Fitting a minibinder to a helical surface of UPF0342 protein EDD71_105161

How can a binder cover exposed methionines and other oily side chains while accommodating the charged and polar groups among them? That is the problem posed by this helical site on UPF0342 protein EDD71_105161, from Clostridiaceae. Every structure and outcome here is a prediction, and none rests on a binding measurement.

Target sequence: MSVYDKAHELARALKVAPEVVEYKRALDKIKANEKNKKMVDDFRNKQIEMYKLKMEGKEPSKEQMDAINNLMGIISLNSDIREFLGAEMRFSRLWEDIMKILGDAVDIDLDFGQNK

Starting minibinder, 86 residues: SFYYLYFAVLDAADKFGADRKEFLAEARAEIEEVSGSDDPSYWSAEDFALGALRALEKFLENNPDKSDDLRETVRELWDEYDRLRQ

This is the structural model for those sequences.
């Protein structure tokens, strides 16, 4: 059986995986509610800001911490957003596990040329 | 991220029937304990996740007749916490 046949088998398994199905369903609910979609977008933008600060070796200000933690409190009361963010984490874990399995099997440093 | 883990823990508590307001109050108390502050501006993403995980463990301990699915869920969430710390 070819590598491509096995890739198609994996793809079929992913289509029915609970992590994928639940993530797609939760995402559809977020997209159907503009207020919730905006809150998810706001949260993601604050995550990007925090990531940029970390990459620059900087600490977030108290005002930046207040803003993200206030948004955390609002989202904590919203079950659809909580479900979506949790489903996204579980999907990302599945995806990372699959990428690790594949990466370990081929044992190639795919980051060549970016750090030189 | 630890923020995403926090929300995954809250979602798990919902799915296993924890009262939403009671669980959030317990999670807040645990976050205050692990951060050492009752001022949310000093709570890190890790503080949120760790506090919520401790609250979920208390929920499991107080509901020992919940399914083995809850125990496995708690274990999986702790595994994710350990991965994020590395």
């Amino acid at each position: 059986m070819s590598v491509y046949d096995k890739a198609h088998e994996l793809a079929r398994a992913l289509k029915v995986a609970p992590e994928v199905v639940e993530y797609k369903r939760a995402l559809d609910k977020i997209k159907a509610n503009e207020k919730n979609k905006k809150m998810v977008d706001d949260f993601r933008n604050k995550q990007i800001e925090m990531y940029k600060l970390k990459m620059e070796g900087k600490e977030p200000s108290k005002e930046q911490m207040d803003a993200i933690n206030n948004l955390m409190g609002i989202i904590s009361l919203n079950s659809d957003i909580r479900e979506f963010l949790g489903a996204e984490m579980r999907f990302s874990r599945l995806w990372e596990d699959i990428m690790k399995i594949l990466g370990d099997a081929v044992d190639i440093d795919l980051d060549f040329g970016q750090n030189k | 991220s630890f923020y995403y883990l926090y929300f995954a823990v809250l979602d798990a508590a919902d799915k296993f029937g924890a009262d939403r307001k009671e669980f959030l109050a317990e999670a807040r108390a645990e976050i205050e304990e692990v951060s050492g502050s009752d001022d949310p501006s000093y709570w890190s993403a890790e503080d949120f996740a760790l506090g919520a995980l401790r609250a979920l463990e208390k929920f499991l301990e107080n509901n020992p007749d919940k399914s083995d699915d809850l125990r496995e869920t708690v274990r999986e969430l702790w595994d994710e916490y350990d991965r994020l710390r590395q």

Each candidate is made from the running best, initially the starting design, and compared with it. Mutations always refer to the binder.

1. Q: What does p.Glu80Tyr do in helix 4? A: The ranking is about level, and the mutation is not kept. The binder's glutamate lies against target Met89 and forms a salt bridge with target Arg93. Tyrosine gives up the charge pair but rests against both side chains, so added packing may offset the lost attraction.

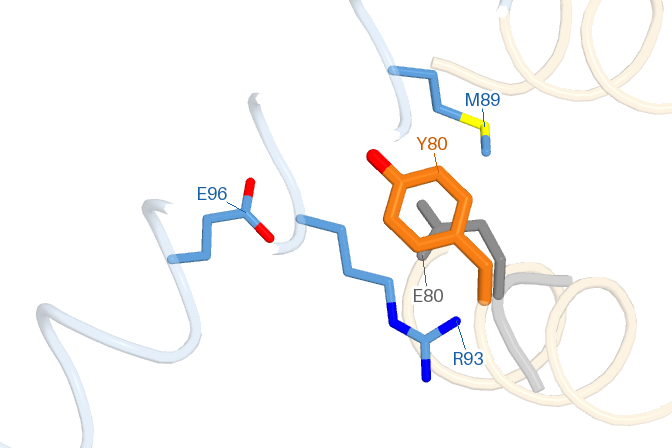
Binder p.Glu80Tyr, with the old side chain gray, the new one orange, and target Met89, Arg93 and Glu96 blue. Throughout, dashed lines are the polar contacts of just the one model drawn; some don't hold up in repeat predictions, and the text doesn't count them.

2. Q: How does p.Ser1Pro/p.Phe7Tyr fare? A: It ranks lower and is dropped. In the running best, Ser1 hydrogen-bonds to target Gln47, and Phe7 of helix 1 sits among target Phe43, Met72, Ile75 and Leu85. Proline removes a hydroxyl from a polar contact, while tyrosine brings one to an oily patch. Either could be costly, but the candidate cannot be placed reliably, so its contacts are unknown.

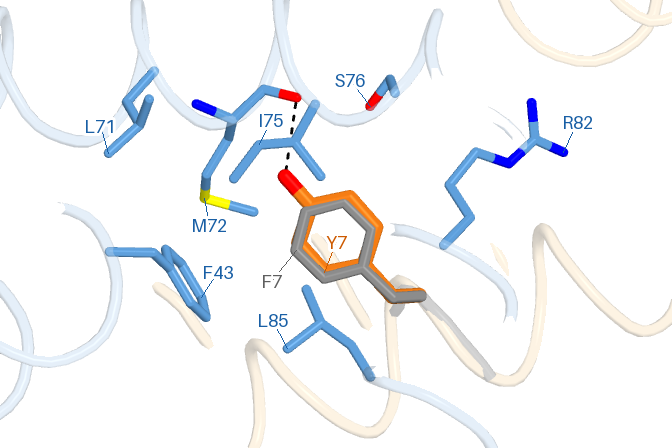
Binder p.Phe7Tyr with target Phe43, Met72, Ile75 and Leu85.

3. Q: What follows from p.Phe7Trp/p.Leu10Gln, both in helix 1? A: A large predicted loss, leaving the running best unchanged. Tryptophan may crowd the hydrophobic patch, and glutamine replaces a leucine that leans on target Ser76 and Arg82. The modelled arrangement is too uncertain to check either idea.

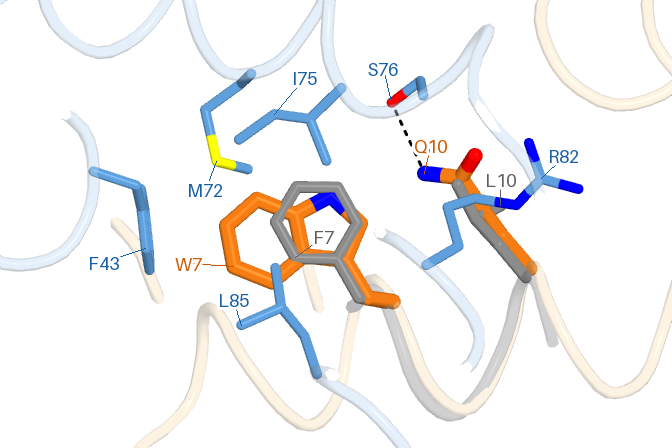
Binder p.Phe7Trp/p.Leu10Gln with target Phe43, Met72, Ile75, Ser76, Arg82 and Leu85.

4. Q: Where does p.Leu10Val/p.Arg83Tyr rank? A: About even with the running best, which stays. The shorter valine still reaches target Arg82 but misses Ser76. In helix 4, tyrosine removes a positive charge beside target Arg93, keeps the packing there and hydrogen-bonds to target Glu96. Losses elsewhere, including the salt bridge from binder Asp11 to target Arg90, may cancel any benefit.

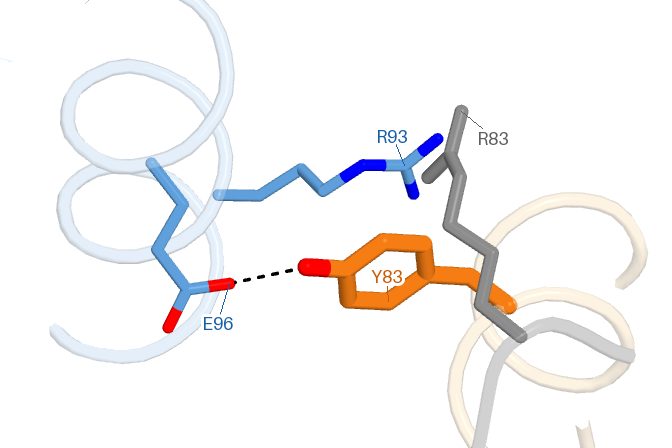
Binder p.Arg83Tyr beside target Arg93 and Glu96.

5. Q: What is the effect of p.Pro40Glu/p.Phe48Arg? A: The rank hardly moves, and neither mutation is retained. Binder loop position 40 keeps its backbone hydrogen bond to target Asn69. In helix 3, arginine preserves the ring's contact with target Met72 and trades packing against Asn69 for a hydrogen bond. Other polar links disappear, including binder Tyr6 to target Ser76, suggesting an even exchange.

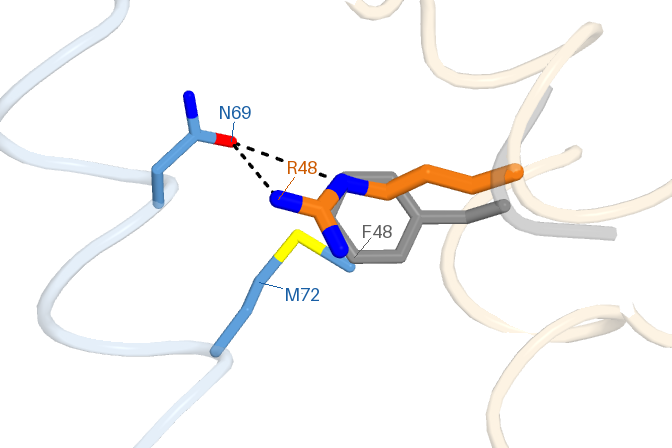
Binder p.Phe48Arg beside target Asn69 and Met72.

6. Q: What happens with p.Phe7Lys/p.Glu80Lys? A: The candidate ranks far lower and is discarded. No dependable placement emerges, so any explanation rests on the old contacts. Binder Lys7 would bring a charge into a hydrophobic patch, where shedding water is expensive, and Lys80 would face the like charge of target Arg93. Both may contribute.

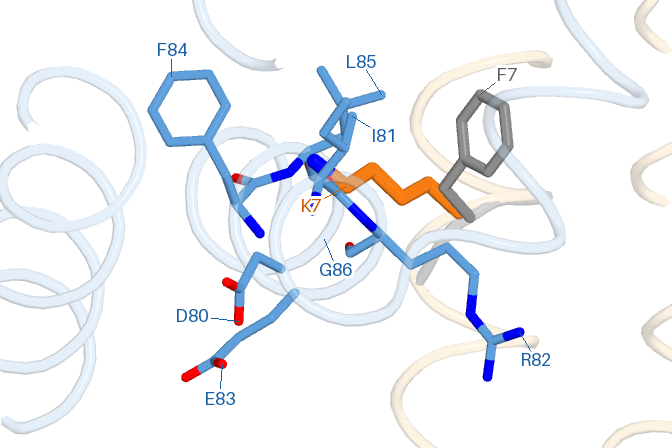
Binder p.Phe7Lys, overlaid on the earlier design's pose, with target Arg82, Glu83, Leu85 and their neighbours.

7. Q: How does p.Pro40Ile/p.Phe48Tyr compare? A: It brings a large predicted gain and becomes the running best. Isoleucine keeps the backbone hydrogen bond to target Asn69 and adds packing against that residue. Tyrosine retains the ring's contacts with target Asn69 and Met72 while adding a hydrogen bond to Asn69. Elsewhere, binder Tyr6 settles against target Ser76, and binder Leu24 reaches target Leu77. A closer fit around the asparagine plausibly helps, though neither mutation can be credited alone.

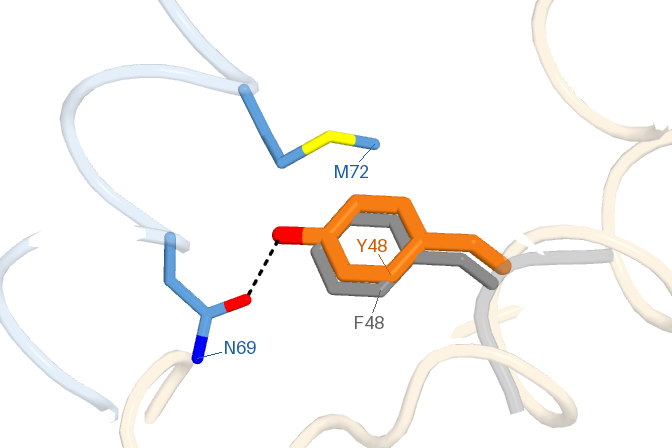
Binder p.Phe48Tyr beside target Asn69 and Met72.

8. Q: What comes of p.Tyr3Val/p.Lys15Asp in helix 1? A: A predicted loss, so both are set aside. Binder Tyr3 spans target Phe43, Gln47, Ile68 and Met72, whereas valine reaches only Phe43 and Met72. Aspartate removes a positive charge near target Arg90 but finds no lasting partner. Binder Tyr4 also loses touch with target Phe43, so thinner coverage of the oily surface is a likely cause.

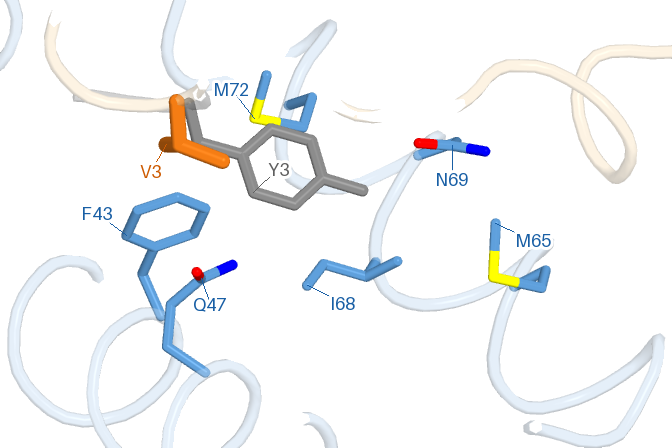
Binder p.Tyr3Val with target Phe43, Gln47, Ile68 and Met72.

9. Q: How does the design respond to p.Tyr6Phe/p.Ala8Leu in helix 1? A: It ranks lower, and the running best stands. Without its hydroxyl, binder residue 6 keeps target Met72 but loses both packing and hydrogen bonding with Ser76. Leucine extends alanine's contact with target Met89 to Gly86 and Arg90, while binder Asp11 parts from target Glu83. The missing hydroxyl, the added bulk or both could be responsible.

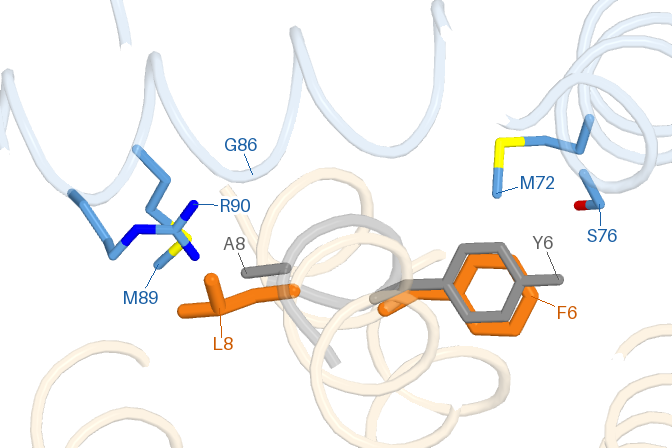
Binder p.Tyr6Phe/p.Ala8Leu with target Met72, Ser76, Gly86, Met89 and Arg90.

10. Q: What does p.Tyr3Trp/p.Glu80Leu yield? A: The predicted loss is large, and the pair is dropped. Tryptophan meets the same target residues as tyrosine. Leucine lies against target Met89 and Arg93 without the salt bridge, and binder Leu5 loses its contact with that methionine. Since candidate 1 gives up the same bridge at no evident cost, the contacts do not readily explain so large a fall.

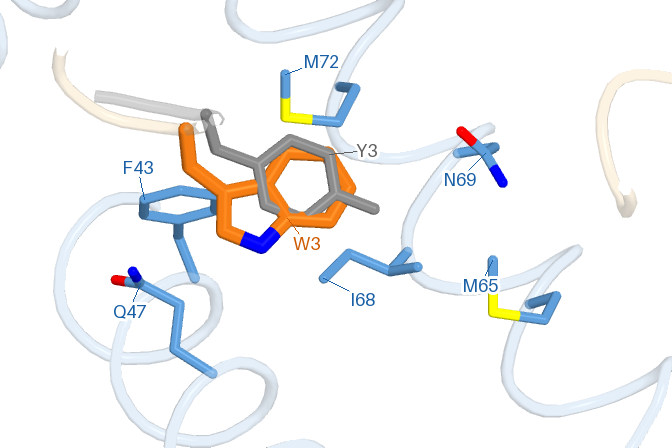
Binder p.Tyr3Trp with target Phe43, Gln47, Ile68 and Met72.

11. Q: What does p.Phe7Trp do by itself? A: It ranks far lower, so phenylalanine stays. The indole keeps the contacts with target Phe43, Met72, Ile75, Arg82 and Leu85 and adds Ser76, while binder Tyr6 stops packing against that serine. Touching more of the target need not mean fitting it better, and the larger ring probably strains this space. This mutation could also account for much of the loss in candidate 3.

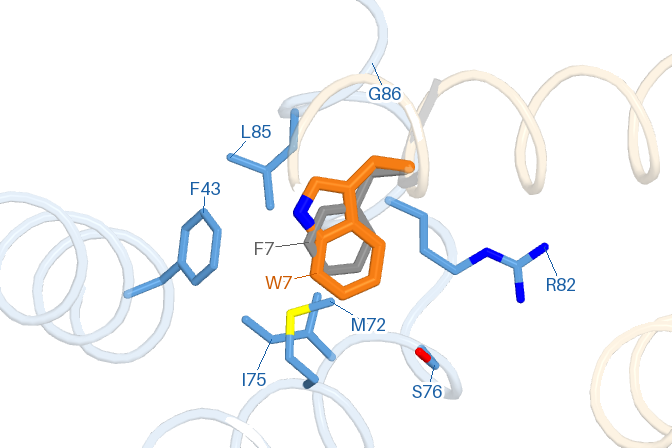
Binder p.Phe7Trp with target Phe43, Met72, Ile75, Ser76, Arg82 and Leu85.

12. Q: Where do the loop mutations p.Ser1Pro/p.Asp39Val leave the design? A: Far lower in rank, and neither is kept. Proline only grazes target Gln47, to which serine hydrogen-bonds. Valine has no persistent contact where aspartate brushes target Lys62, and binder Ser41 loses its hydrogen bond to that lysine. These peripheral polar links may matter, although altered loop shape is another possibility.

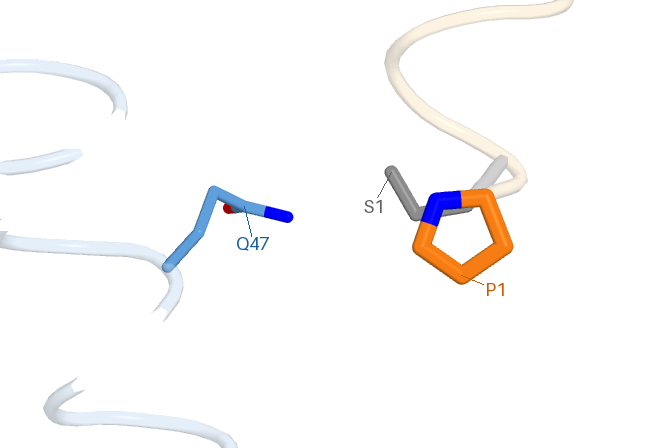
Binder p.Ser1Pro beside target Gln47.

13. Q: What is the result of p.Arg20Ile in helix 2? A: It ranks higher and takes over as the running best. The binder's arginine holds a positive charge close to target Arg82, whereas isoleucine nestles against that side chain. Binder Lys15 also gains a salt bridge to target Glu83, though binder Tyr6 loses its packing with target Ser76. Replacing repulsion with nonpolar contact is the likely benefit, since an arginine offers a hydrocarbon stem as well as a charged tip.

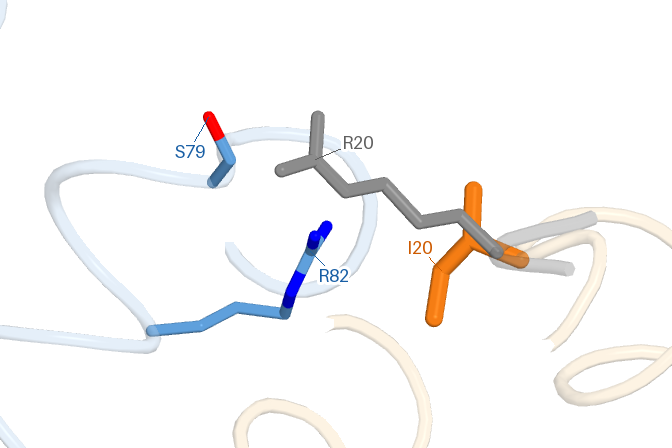
Binder p.Arg20Ile beside target Ser79 and Arg82.

14. Q: How does p.Tyr3His/p.Glu80Tyr fare? A: It gives a predicted gain, and both mutations carry forward. Histidine keeps a ring against target Phe43, Ile68 and Met72 and now hydrogen-bonds to Gln47. Binder Tyr80 again swaps the salt bridge with target Arg93 for packing, and binder Tyr48 loses its hydrogen bond to target Asn69. Because p.Glu80Tyr alone is neutral in candidate 1, histidine is the likelier contributor, though that comparison uses an earlier design.

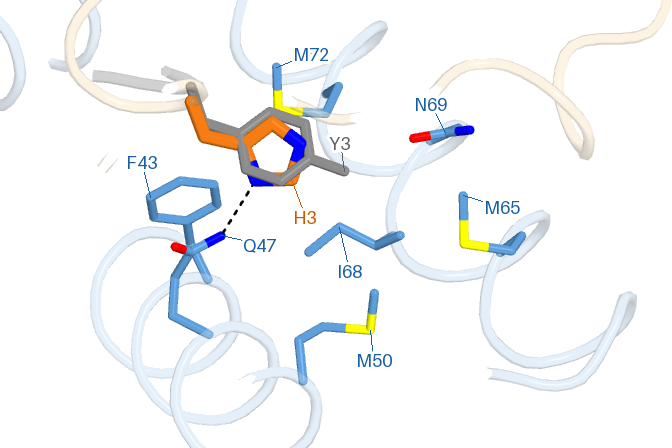
Binder p.Tyr3His with target Phe43, Gln47, Ile68 and Met72.

15. Q: What follows from p.Leu10Tyr/p.Tyr48Phe? A: The pair ranks far lower and is discarded. Both positions keep their target partners, Ser76 and Arg82 for residue 10, Asn69 and Met72 for residue 48. Elsewhere, binder Tyr4 gains hydrogen bonds, but binder His3 loses its bond to target Gln47, binder Lys15 its bridge to target Glu83, and binder Leu24 its contact with target Ser76. A bulky residue 10 may shift the interface, or the hydroxyl at 48 may matter even without its bond to the target. The contacts cannot decide.

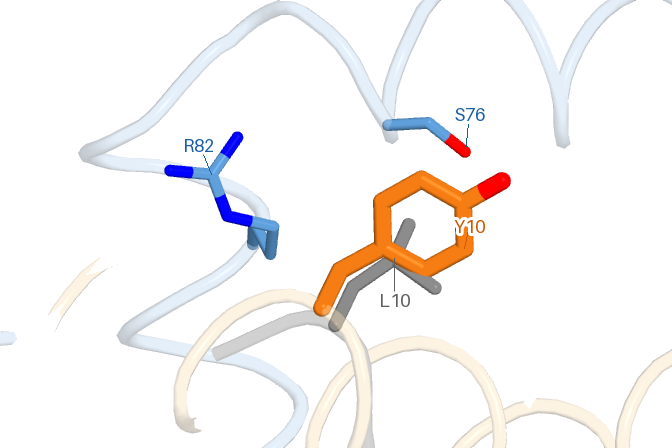
Binder p.Leu10Tyr beside target Ser76 and Arg82.

16. Q: What does the charge reversal p.Arg83Glu do? A: The ranking is essentially unchanged, and arginine stays. Binder Arg83 forms salt bridges with target Glu96 and Asp97 but sits near the positive Arg93. Glutamate pairs with that arginine and gives up the acidic partners. This mixed patch appears to accommodate either sign about equally.

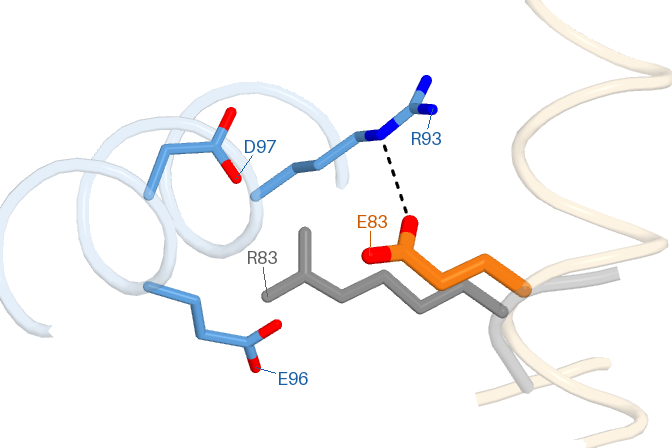
Binder p.Arg83Glu with target Arg93, Glu96 and Asp97.

17. Q: How does p.Leu10Ala/p.Ser41Asp compare? A: It is roughly a tie, and the running best remains. Alanine loses target Ser76 and scarcely reaches Arg82, but binder Phe7 and Asp11 respectively pick up contact with them. In the loop, aspartate replaces serine's hydrogen bond and packing at target Lys62 with a salt bridge, while lying near the negative target Asp66. Binder Asp39 loses its own bridge to that lysine, so gains and losses may balance.

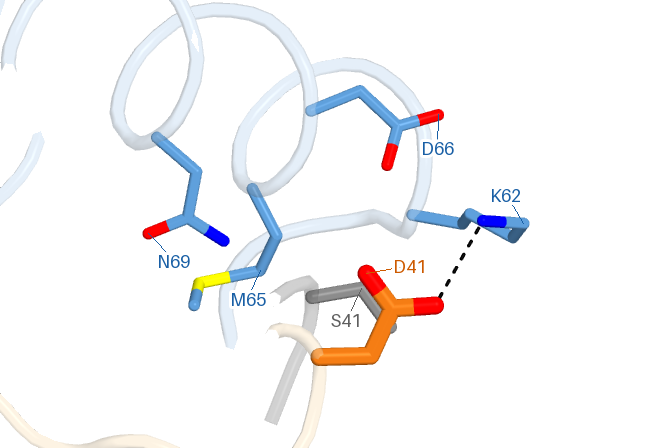
Binder p.Ser41Asp with target Lys62, Met65, Asp66 and Asn69.

The best design overall is candidate 14, which carries p.Tyr3His/p.Arg20Ile/p.Pro40Ile/p.Phe48Tyr/p.Glu80Tyr. It ranks far higher than the start, and its interface is predicted with confidence.

Final sequence: SFHYLYFAVLDAADKFGADIKEFLAEARAEIEEVSGSDDISYWSAEDYALGALRALEKFLENNPDKSDDLRETVRELWDYYDRLRQ

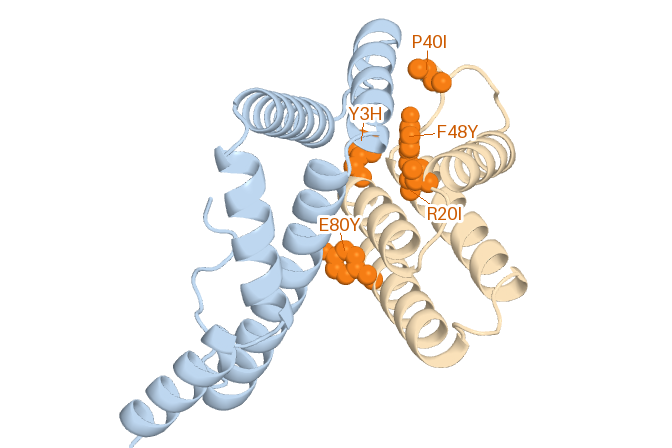
The final complex, with the target pale blue, the binder pale orange, and side chains that differ from the start as orange spheres.

The predictions favor a binder whose helix 1 covers the target's hydrophobic surface with closely sized side chains. Binder Phe7 belongs among target Phe43, Met72, Ile75 and Leu85: tryptophan there is a large predicted loss, and pairs containing tyrosine or lysine also rank lower. Around it, the favored design has rings that combine packing with polar groups, with binder His3 bonding to target Gln47, binder Tyr6 bonding to target Ser76, and binder Tyr4 covering target Phe43, Leu85 and Met89.

Beyond that helix, they favor binder Ile40 and Tyr48 together around target Asn69, and a nonpolar residue such as isoleucine at binder position 20, where a positive charge would face target Arg82. Binder positions 80 and 83 accept charged or aromatic side chains, and position 10 appears to tolerate smaller ones. On the less certain evidence of paired mutations, the binder changes to avoid are proline at 1, valine or tryptophan at 3, added bulk at 8 or 10, valine at 39, and removal of the hydroxyl at 6 or 48.